Tuning a minibinder against a Nocardia HEAT repeat protein

The target is a HEAT repeat domain-containing protein from Nocardia cyriacigeorgica.

Target sequence: MSIGNSKLLEIIQNLTSDDPDTRDDACGTVTDLVQSFDSHETTMISSTLATLAAGETNKRLRESELHALVELGDSPHFDPQFVGPLNEIDRSTLVGSEIEYFEYFDAEYFNHE

Starting binder: MTKEEEAEALKEIADRIIDLRGDNIPAVKELLGKLLGLVAEDGNEEAVEEVGVDVKAKLRRVAREQRRR

Computed backbone of the complex, before any changes:
């Protein structure tokens, strides 16, 4: 299944928007459409979200970005390499639901031991 | 979306990603490389070439500024 390149670029434009509410809505759109993404679309959206979340200064947005990544993590197209940038995040700064979202990736992909 | 609209979207996305995450140039290069590759597979190689030149120039400038710090 595929959403097509026009819709993909639209989602990425919204994820990178100057308007935080637009970015938050785009995260919700990603969670709604995960099952519709093909392999290339999953790669692009996951890589974009991981790169944004790793340096995100808006705490509400970081939570939304990490949530969308967890949903993408259930996709058969998901690859742990997409979330490499998340290693930039100081784990002591994770708050609320972010702790559970990050633990999802720790258990599956960043296992230290 | 027309090829021209796709090129414009690609430029805007690239500029925004560099503005947001230019502190990690390797990550931005990897992400934009994937994005440009996607558009090239769609057949819009003119947009990829044009934006690729702009991206390389901007990332070179950002890297230079980081070394001053």
């Amino acid at each position: 299944m595929s959403i097509g390149n026009s819709k993909l670029l639209e989602i990425i434009q919204n994820l990178t928007s100057d308007d935080p509410d637009t970015r938050d809505d785009a995260c919700g759109t990603v969670t709604d459409l995960v099952q519709s993404f093909d392999s290339h679309e999953t790669t692009m959206i996951s890589s974009t979200l991981a790169t944004l979340a790793a340096g995100e200064t808006n705490k509400r947005l970081r939570e939304s970005e990490l949530h969308a990544l967890v949903e993408l993590g259930d996709s058969p197209h998901f690859d742990p390499q997409f979330v490499g940038p998340l290693n930039e995040i100081d784990r002591s700064t994770l708050v609320g639901s972010e702790i559970e979202y990050f633990e999802y990736f720790d258990a599956e992909y960043f296992n230290h031991e | 979306m027309t090829k021209e609209e796709e090129a414009e979207a690609l430029k805007e996305i690239a500029d925004r990603i560099i503005d947001l995450r230019g502190d990690n140039i390797p990550a931005v290069k990897e992400l934009l490389g994937k994005l440009l590759g996607l558009v090239a597979e769609d057949g819009n190689e003119e947009a990829v070439e044009e934006v690729g030149v702009d991206v390389k120039a901007k990332l070179r400038r950002v890297a230079r500024e980081q070394r001053r710090r």

Every structure and binding outcome here is computed, not measured.

The first trial changes binder Ala9 to Met, Arg21 to Leu and Leu38 to Ala. Ala9 grazes target Gln13. Arg21 lies against target Thr51, Leu52 and Gly55, hydrogen bonds to the Thr51 backbone and forms a salt bridge with Glu88. Leu38 touches target Asn5, Leu8 and His40. The mutations are predicted to be very harmful, so the starting design remains the incumbent, the best so far. Met9 adds contact, but Leu21 keeps only target Thr51 and Ala38 only His40, which probably costs more.

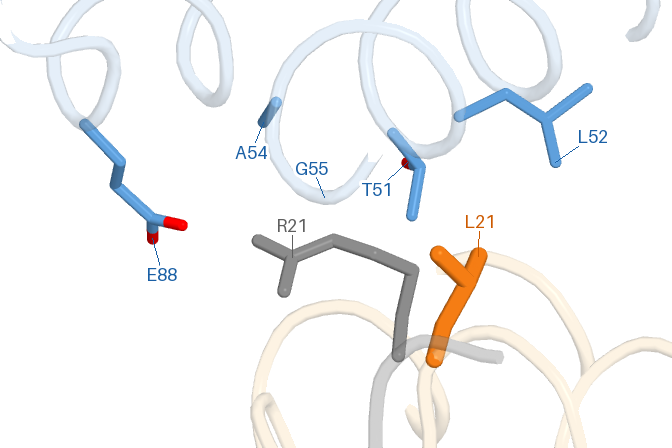
Arg21 to Leu near target Thr51 and Glu88, with the old side chain gray, the new one orange and target residues blue. Only one of the repeated predictions is pictured each time, with dashes for its possible hydrogen bonds; the discussion ignores those that don't recur across predictions.

Next come Ala9 to His, Leu20 to Gln and Asn24 to His. Leu20 rests on target Thr16 and Leu52, while the loop residue Asn24 hydrogen bonds to target Glu88. The predicted effect is strongly negative. All the new side chains make hydrogen bonds, but Gln20 gives up the leucine's packing, and polar bonds may repay that poorly because water competes for them.

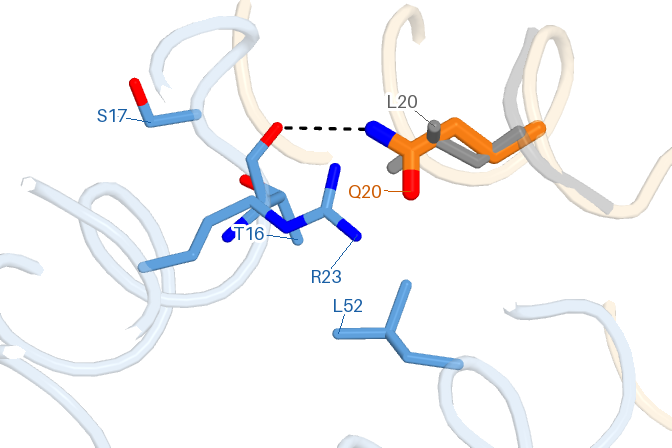
Leu20 to Gln beside target Thr16 and Leu52.

The third trial combines Arg21 to Asp, Asp23 to Tyr and Leu35 to Val. Arg21 and Asp23 both sit near target Glu88, and Leu35 touches target Met44. This is predicted to impair binding. Val35 keeps its contact and Tyr23 finds no lasting partner. Although one acid leaves the vicinity of Glu88, Asp21 puts another there, likely turning attraction into repulsion.

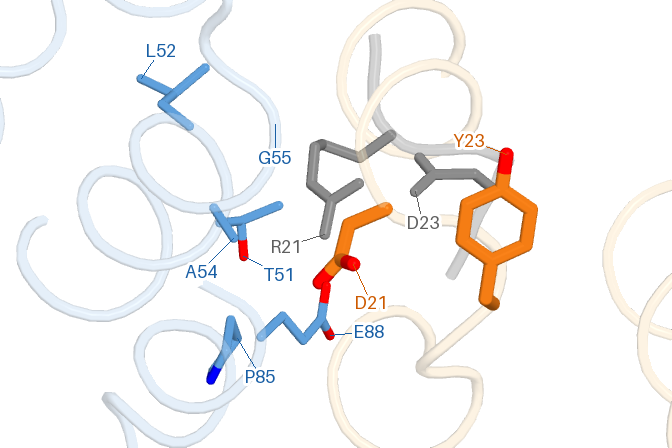
Arg21 to Asp and Asp23 to Tyr near target Thr51 and Glu88.

Ile13 to Asn, Arg21 to Ser and Leu38 to Thr follow. Ile13, on the binder's first helix, nestles against target Leu9, Ile12 and Gln13, and the other two hold the contacts already described. The set is predicted to be very harmful, and the binder cannot be placed reliably. Making three well-engaged side chains small and polar plausibly removes too much at once.

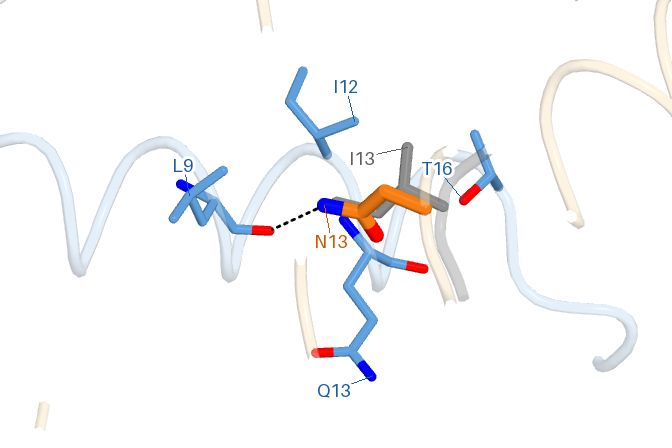
Ile13 to Asn with target Leu9, Ile12 and Gln13.

The fifth trial takes Glu12 to Thr, Leu20 to Arg and Val55 to Ala. Glu12 hydrogen bonds to target Gln13, Leu20 covers target Thr16 and Leu52, and Val55, on the third helix, is outside the interface. The combination is predicted to improve binding and becomes the incumbent, with all three mutations carried forward. Thr12 only brushes Gln13, and Ala55 makes no contact. Arg20 hydrogen bonds to the backbone of target Thr16 and Ser17 and pairs with Asp18, despite lying against the like-charged Arg23. Its reach and charge, which glutamine cannot match, may explain the gain, though its effect is not isolated.

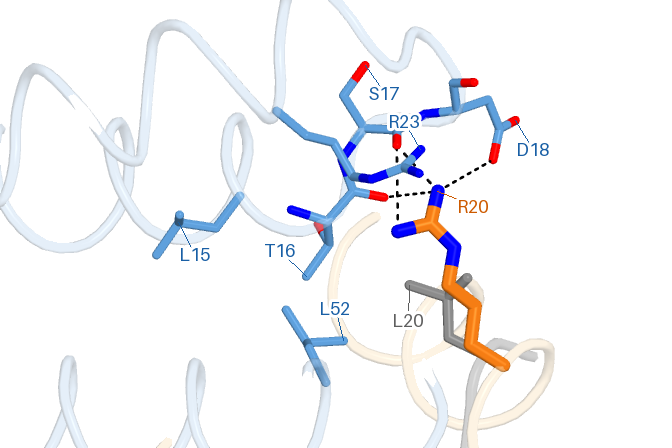
Leu20 to Arg among target Thr16, Ser17, Asp18 and Arg23.

Then come Ile13 to Ala, Arg16 to His and Leu31 to His. Ile13 now touches target Ile12 and Gln13, Arg16 touches target Thr16, and Leu31, on the second helix, spans target Ser47, Thr48 and Thr51. Predicted binding is severely impaired. Both histidines form hydrogen bonds, but His31 loses Thr51 and Ala13 hardly reaches the target. Nonpolar bulk seems to matter more here than added polar bonds.

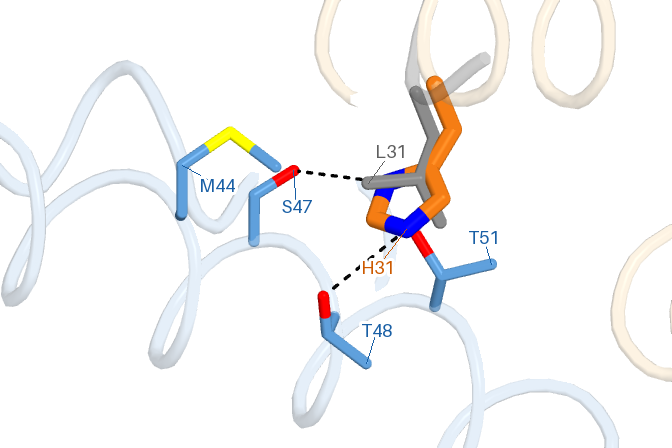
Leu31 to His against target Ser47, Thr48 and Thr51.

The seventh trial makes Met1 to Tyr, Glu6 to Tyr and Arg21 to Thr. Met1 touches target Ser6, Glu6 touches target Leu9, and Arg21 links target Thr51 and Glu88. The predicted effect is large and negative. The tyrosines keep the old partners, while Thr21 merely rests on Thr51, and binder Asn24 also lets go of Glu88. Losing that acid's partners is the likeliest cause.

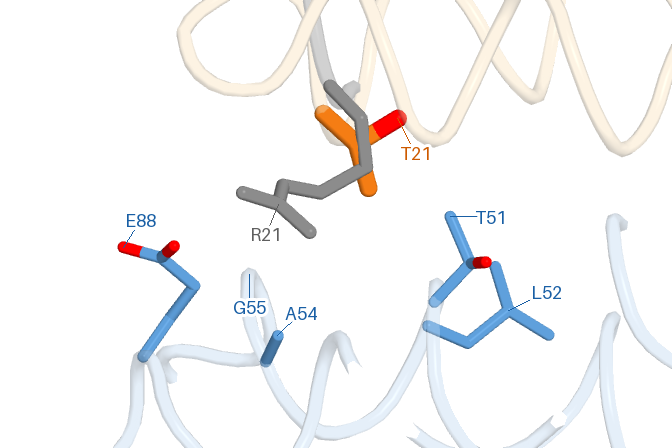
Arg21 to Thr near target Thr51 and Glu88.

Another trial changes Ile17 to Leu, Arg21 to Gly and Leu38 to Met. Ile17 contacts target Thr16, Arg21 still bridges to Glu88, and Leu38 meets target Asn5, Leu8, Leu9 and His40. Together they are predicted to be harmful. Leu17 and Met38 preserve their contacts, so suspicion falls on Gly21, which has no side chain to offer and tends to destabilize helices. Binder Arg20 also loses its backbone hydrogen bonds to the target.

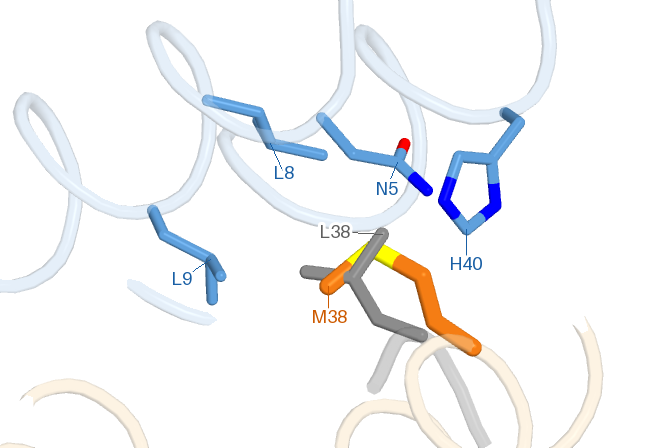
Leu38 to Met with target Asn5, Leu8, Leu9 and His40.

The ninth trial brings Glu6 to Pro, Leu31 to Ile and Val39 to Trp. Glu6 touches target Leu9, Val39 skims it, and Leu31 covers target Ser47, Thr48 and Thr51. These are predicted to impair binding greatly. Trp39 gains contact with target Asn5, Leu9 and Met44, but Ile31 loses Thr51 and Pro6 nearly leaves Leu9. Proline may disturb the first helix, or the bulky tryptophan may shift the fit.

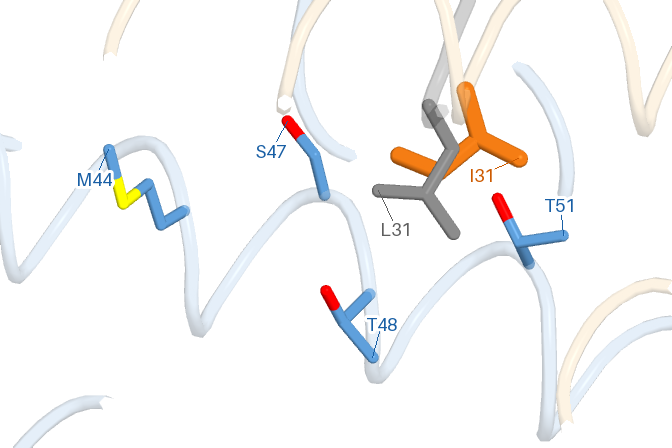
Leu31 to Ile against target Ser47, Thr48 and Thr51.

Glu6 to Arg, Ile13 to Ala and Lys34 to Ala come next. Glu6 and Ile13 lie along the target helix bearing Leu9 and Ile12, while Lys34 leans on target Thr43, Met44 and Phe82. The prediction is strongly negative, with no dependable bound arrangement. The alanines strip surface from both contacting helices of the binder, a plausible cause, though the charge reversal could contribute.

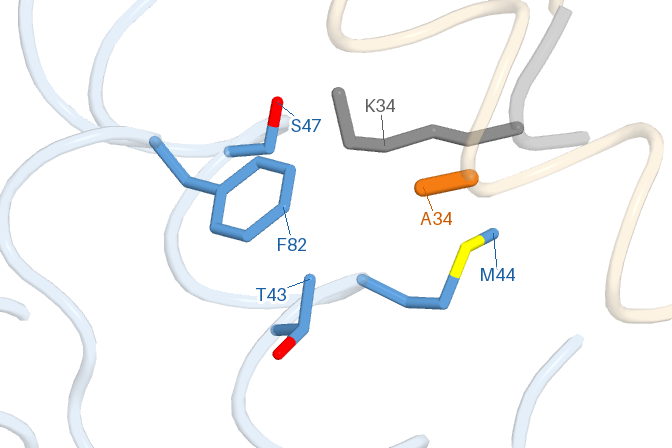
Lys34 to Ala near target Thr43, Met44 and Phe82.

The eleventh trial changes Arg20 to Ala, Asn24 to Phe and Leu38 to Val. Arg20 engages target Thr16, Ser17 and Asp18, Asn24 bonds to target Glu88, and Leu38 sits between target Leu8 and His40. This is predicted to be very harmful. Ala20 falls out of contact, and Val38 touches only target His40 and Met44. Phe24 lies on target Pro85 and Glu88 but cannot hydrogen bond, and binder Arg21 loses its salt bridge. Any of these losses could matter.

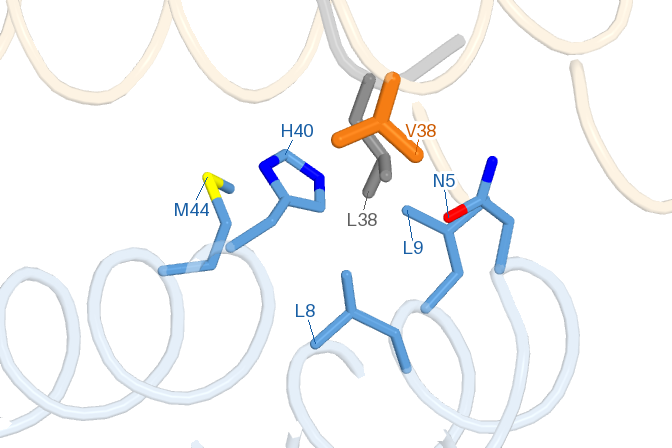
Leu38 to Val among target Asn5, Leu8, His40 and Met44.

Ala27 to Gln, Val28 to Ala and Leu38 to Tyr are tried together. Neither Ala27 nor Val28 has a steady partner, and Leu38 touches target Asn5, Leu8, Leu9 and His40. The trio is predicted to be helpful and carries forward as the new incumbent. Gln27 reaches target Pro85, while Ala28 stays out of contact. Tyr38 trades target Leu9 for Met44 and hydrogen bonds to Asn5, so a ring with a polar tip seems to suit this mixed patch. Binder Arg20 also shifts, giving up its backbone bonds but gaining target Leu52 and a salt bridge with Glu56, so the credit may be shared.

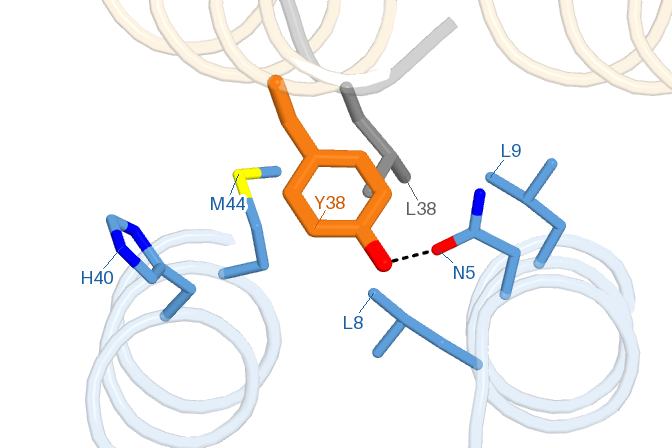
Leu38 to Tyr among target Asn5, Leu8, His40 and Met44.

The thirteenth trial makes Ile17 to Val, Asn24 to Ser and Lys34 to Leu. Ile17 just grazes target Thr16, Asn24 bonds to target Glu88, and Lys34 touches target Met44 and bonds to Ser47. The predicted effect is negative. Val17 changes little, and Leu34 contacts target Thr43, Met44 and Phe82, but the hydrogen bonds from positions 24 and 34 are gone. Serine is probably too short, and leucine has no donor.

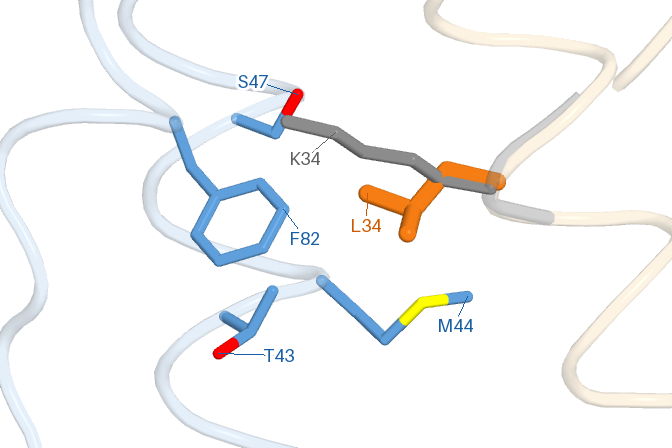
Lys34 to Leu near target Thr43, Met44, Ser47 and Phe82.

Asn24 to Ser returns with Glu30 to Asp and Asp42 to Asn. Asn24 bonds to target Glu88, Glu30 has no steady contact, and Asp42 bonds to target Asn5. The set is predicted to impair binding. Ser24 hardly meets Glu88, and neither Asp30 nor Asn42 engages the target. Binder Gln27 picks up a bond to Glu88, apparently too little to offset the lost bonds and the broken salt bridge from binder Arg20 to target Glu56.

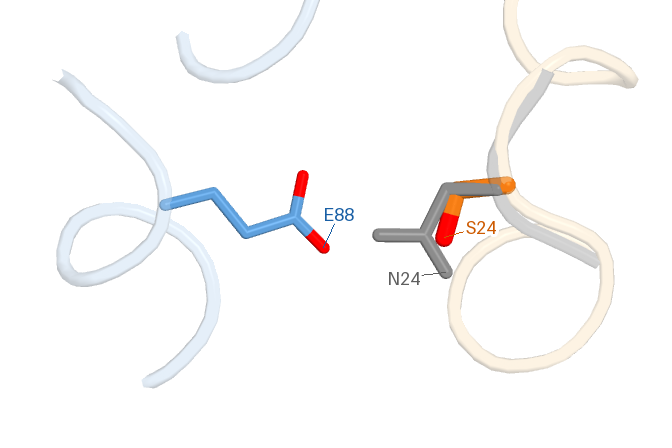
Asn24 to Ser beside target Glu88.

The fifteenth trial changes Ile17 to Tyr, Arg21 to Asp and Tyr38 to Phe. Ile17 sits lightly by target Thr16, Arg21 pairs with target Glu88, and Tyr38 bonds to target Asn5. The mutations are predicted to be very harmful, leaving no trustworthy model of the complex. Asp21 probably repels Glu88 again, and Phe38 lacks the hydroxyl, but their shares cannot be separated from any crowding by Tyr17.

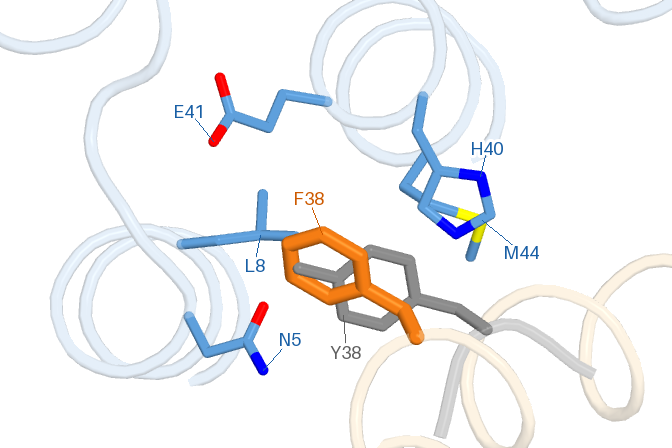
Tyr38 to Phe among target Asn5, Leu8, His40 and Met44.

The sixteenth trial combines Ala9 to Ser, Arg21 to Leu and Tyr38 to His. Ala9 now touches target Leu9, Arg21 holds target Thr51 and Glu88, and Tyr38 spans target Asn5, Leu8, His40 and Met44. The predicted effect is sharply negative. Ser9 makes only glancing contact, Leu21 lies on target Thr51 and Leu52 without polar bonds, and His38 engages only target His40. Positions 21 and 38 both seem to lose too much reach.

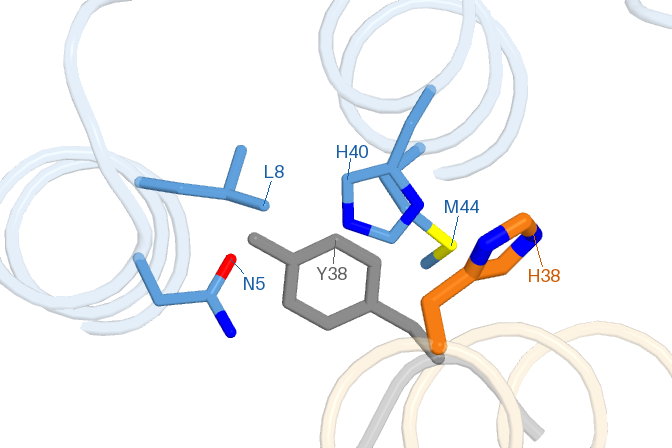
Tyr38 to His among target Asn5, Leu8, His40 and Met44.

The best design is the incumbent from the twelfth trial, with a confidently modelled interface and better predicted binding than the start. It carries Glu12 to Thr, Leu20 to Arg, Ala27 to Gln, Val28 to Ala, Leu38 to Tyr and Val55 to Ala.

Final binder: MTKEEEAEALKTIADRIIDRRGDNIPQAKELLGKLLGYVAEDGNEEAVEEVGVDAKAKLRRVAREQRRR

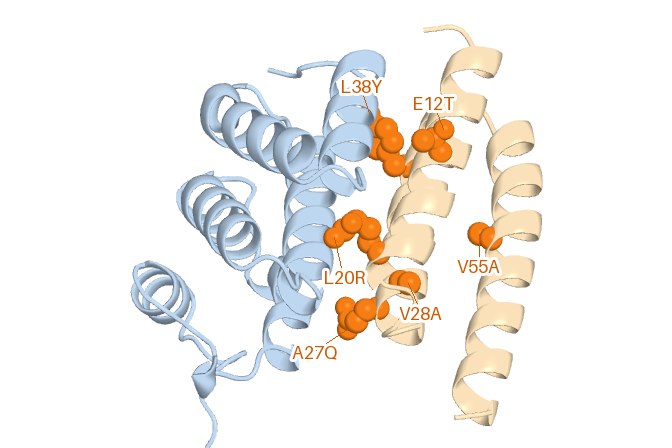
The whole final complex, with the target pale blue, the binder pale orange and side chains that differ from the start as orange spheres.

The predictions favor a nonpolar center with long polar side chains around it, though mutations always came in groups, so each preference is an inference. In the center, binder Ile13 covers target Leu9 and Ile12, Leu31 covers target Ser47, Thr48 and Thr51, and Leu35 meets target Met44. At one end, binder Arg21 reaches both the Thr51 backbone and Glu88 of the target, supported by Asn24, and every trial replacing it fares worse. Arginine also suits position 20, within reach of target Asp18 or Glu56. At the other end, the patch around target Asn5, Leu8 and His40 favors a large side chain at 38, with tyrosine in the best design, and binder Lys34 and Asp42 add hydrogen bonds nearby. The predictions discourage small or polar residues at 13, a changed shape at 31, short side chains at 20, 21, 24 or 38, and an acid at 21 facing target Glu88.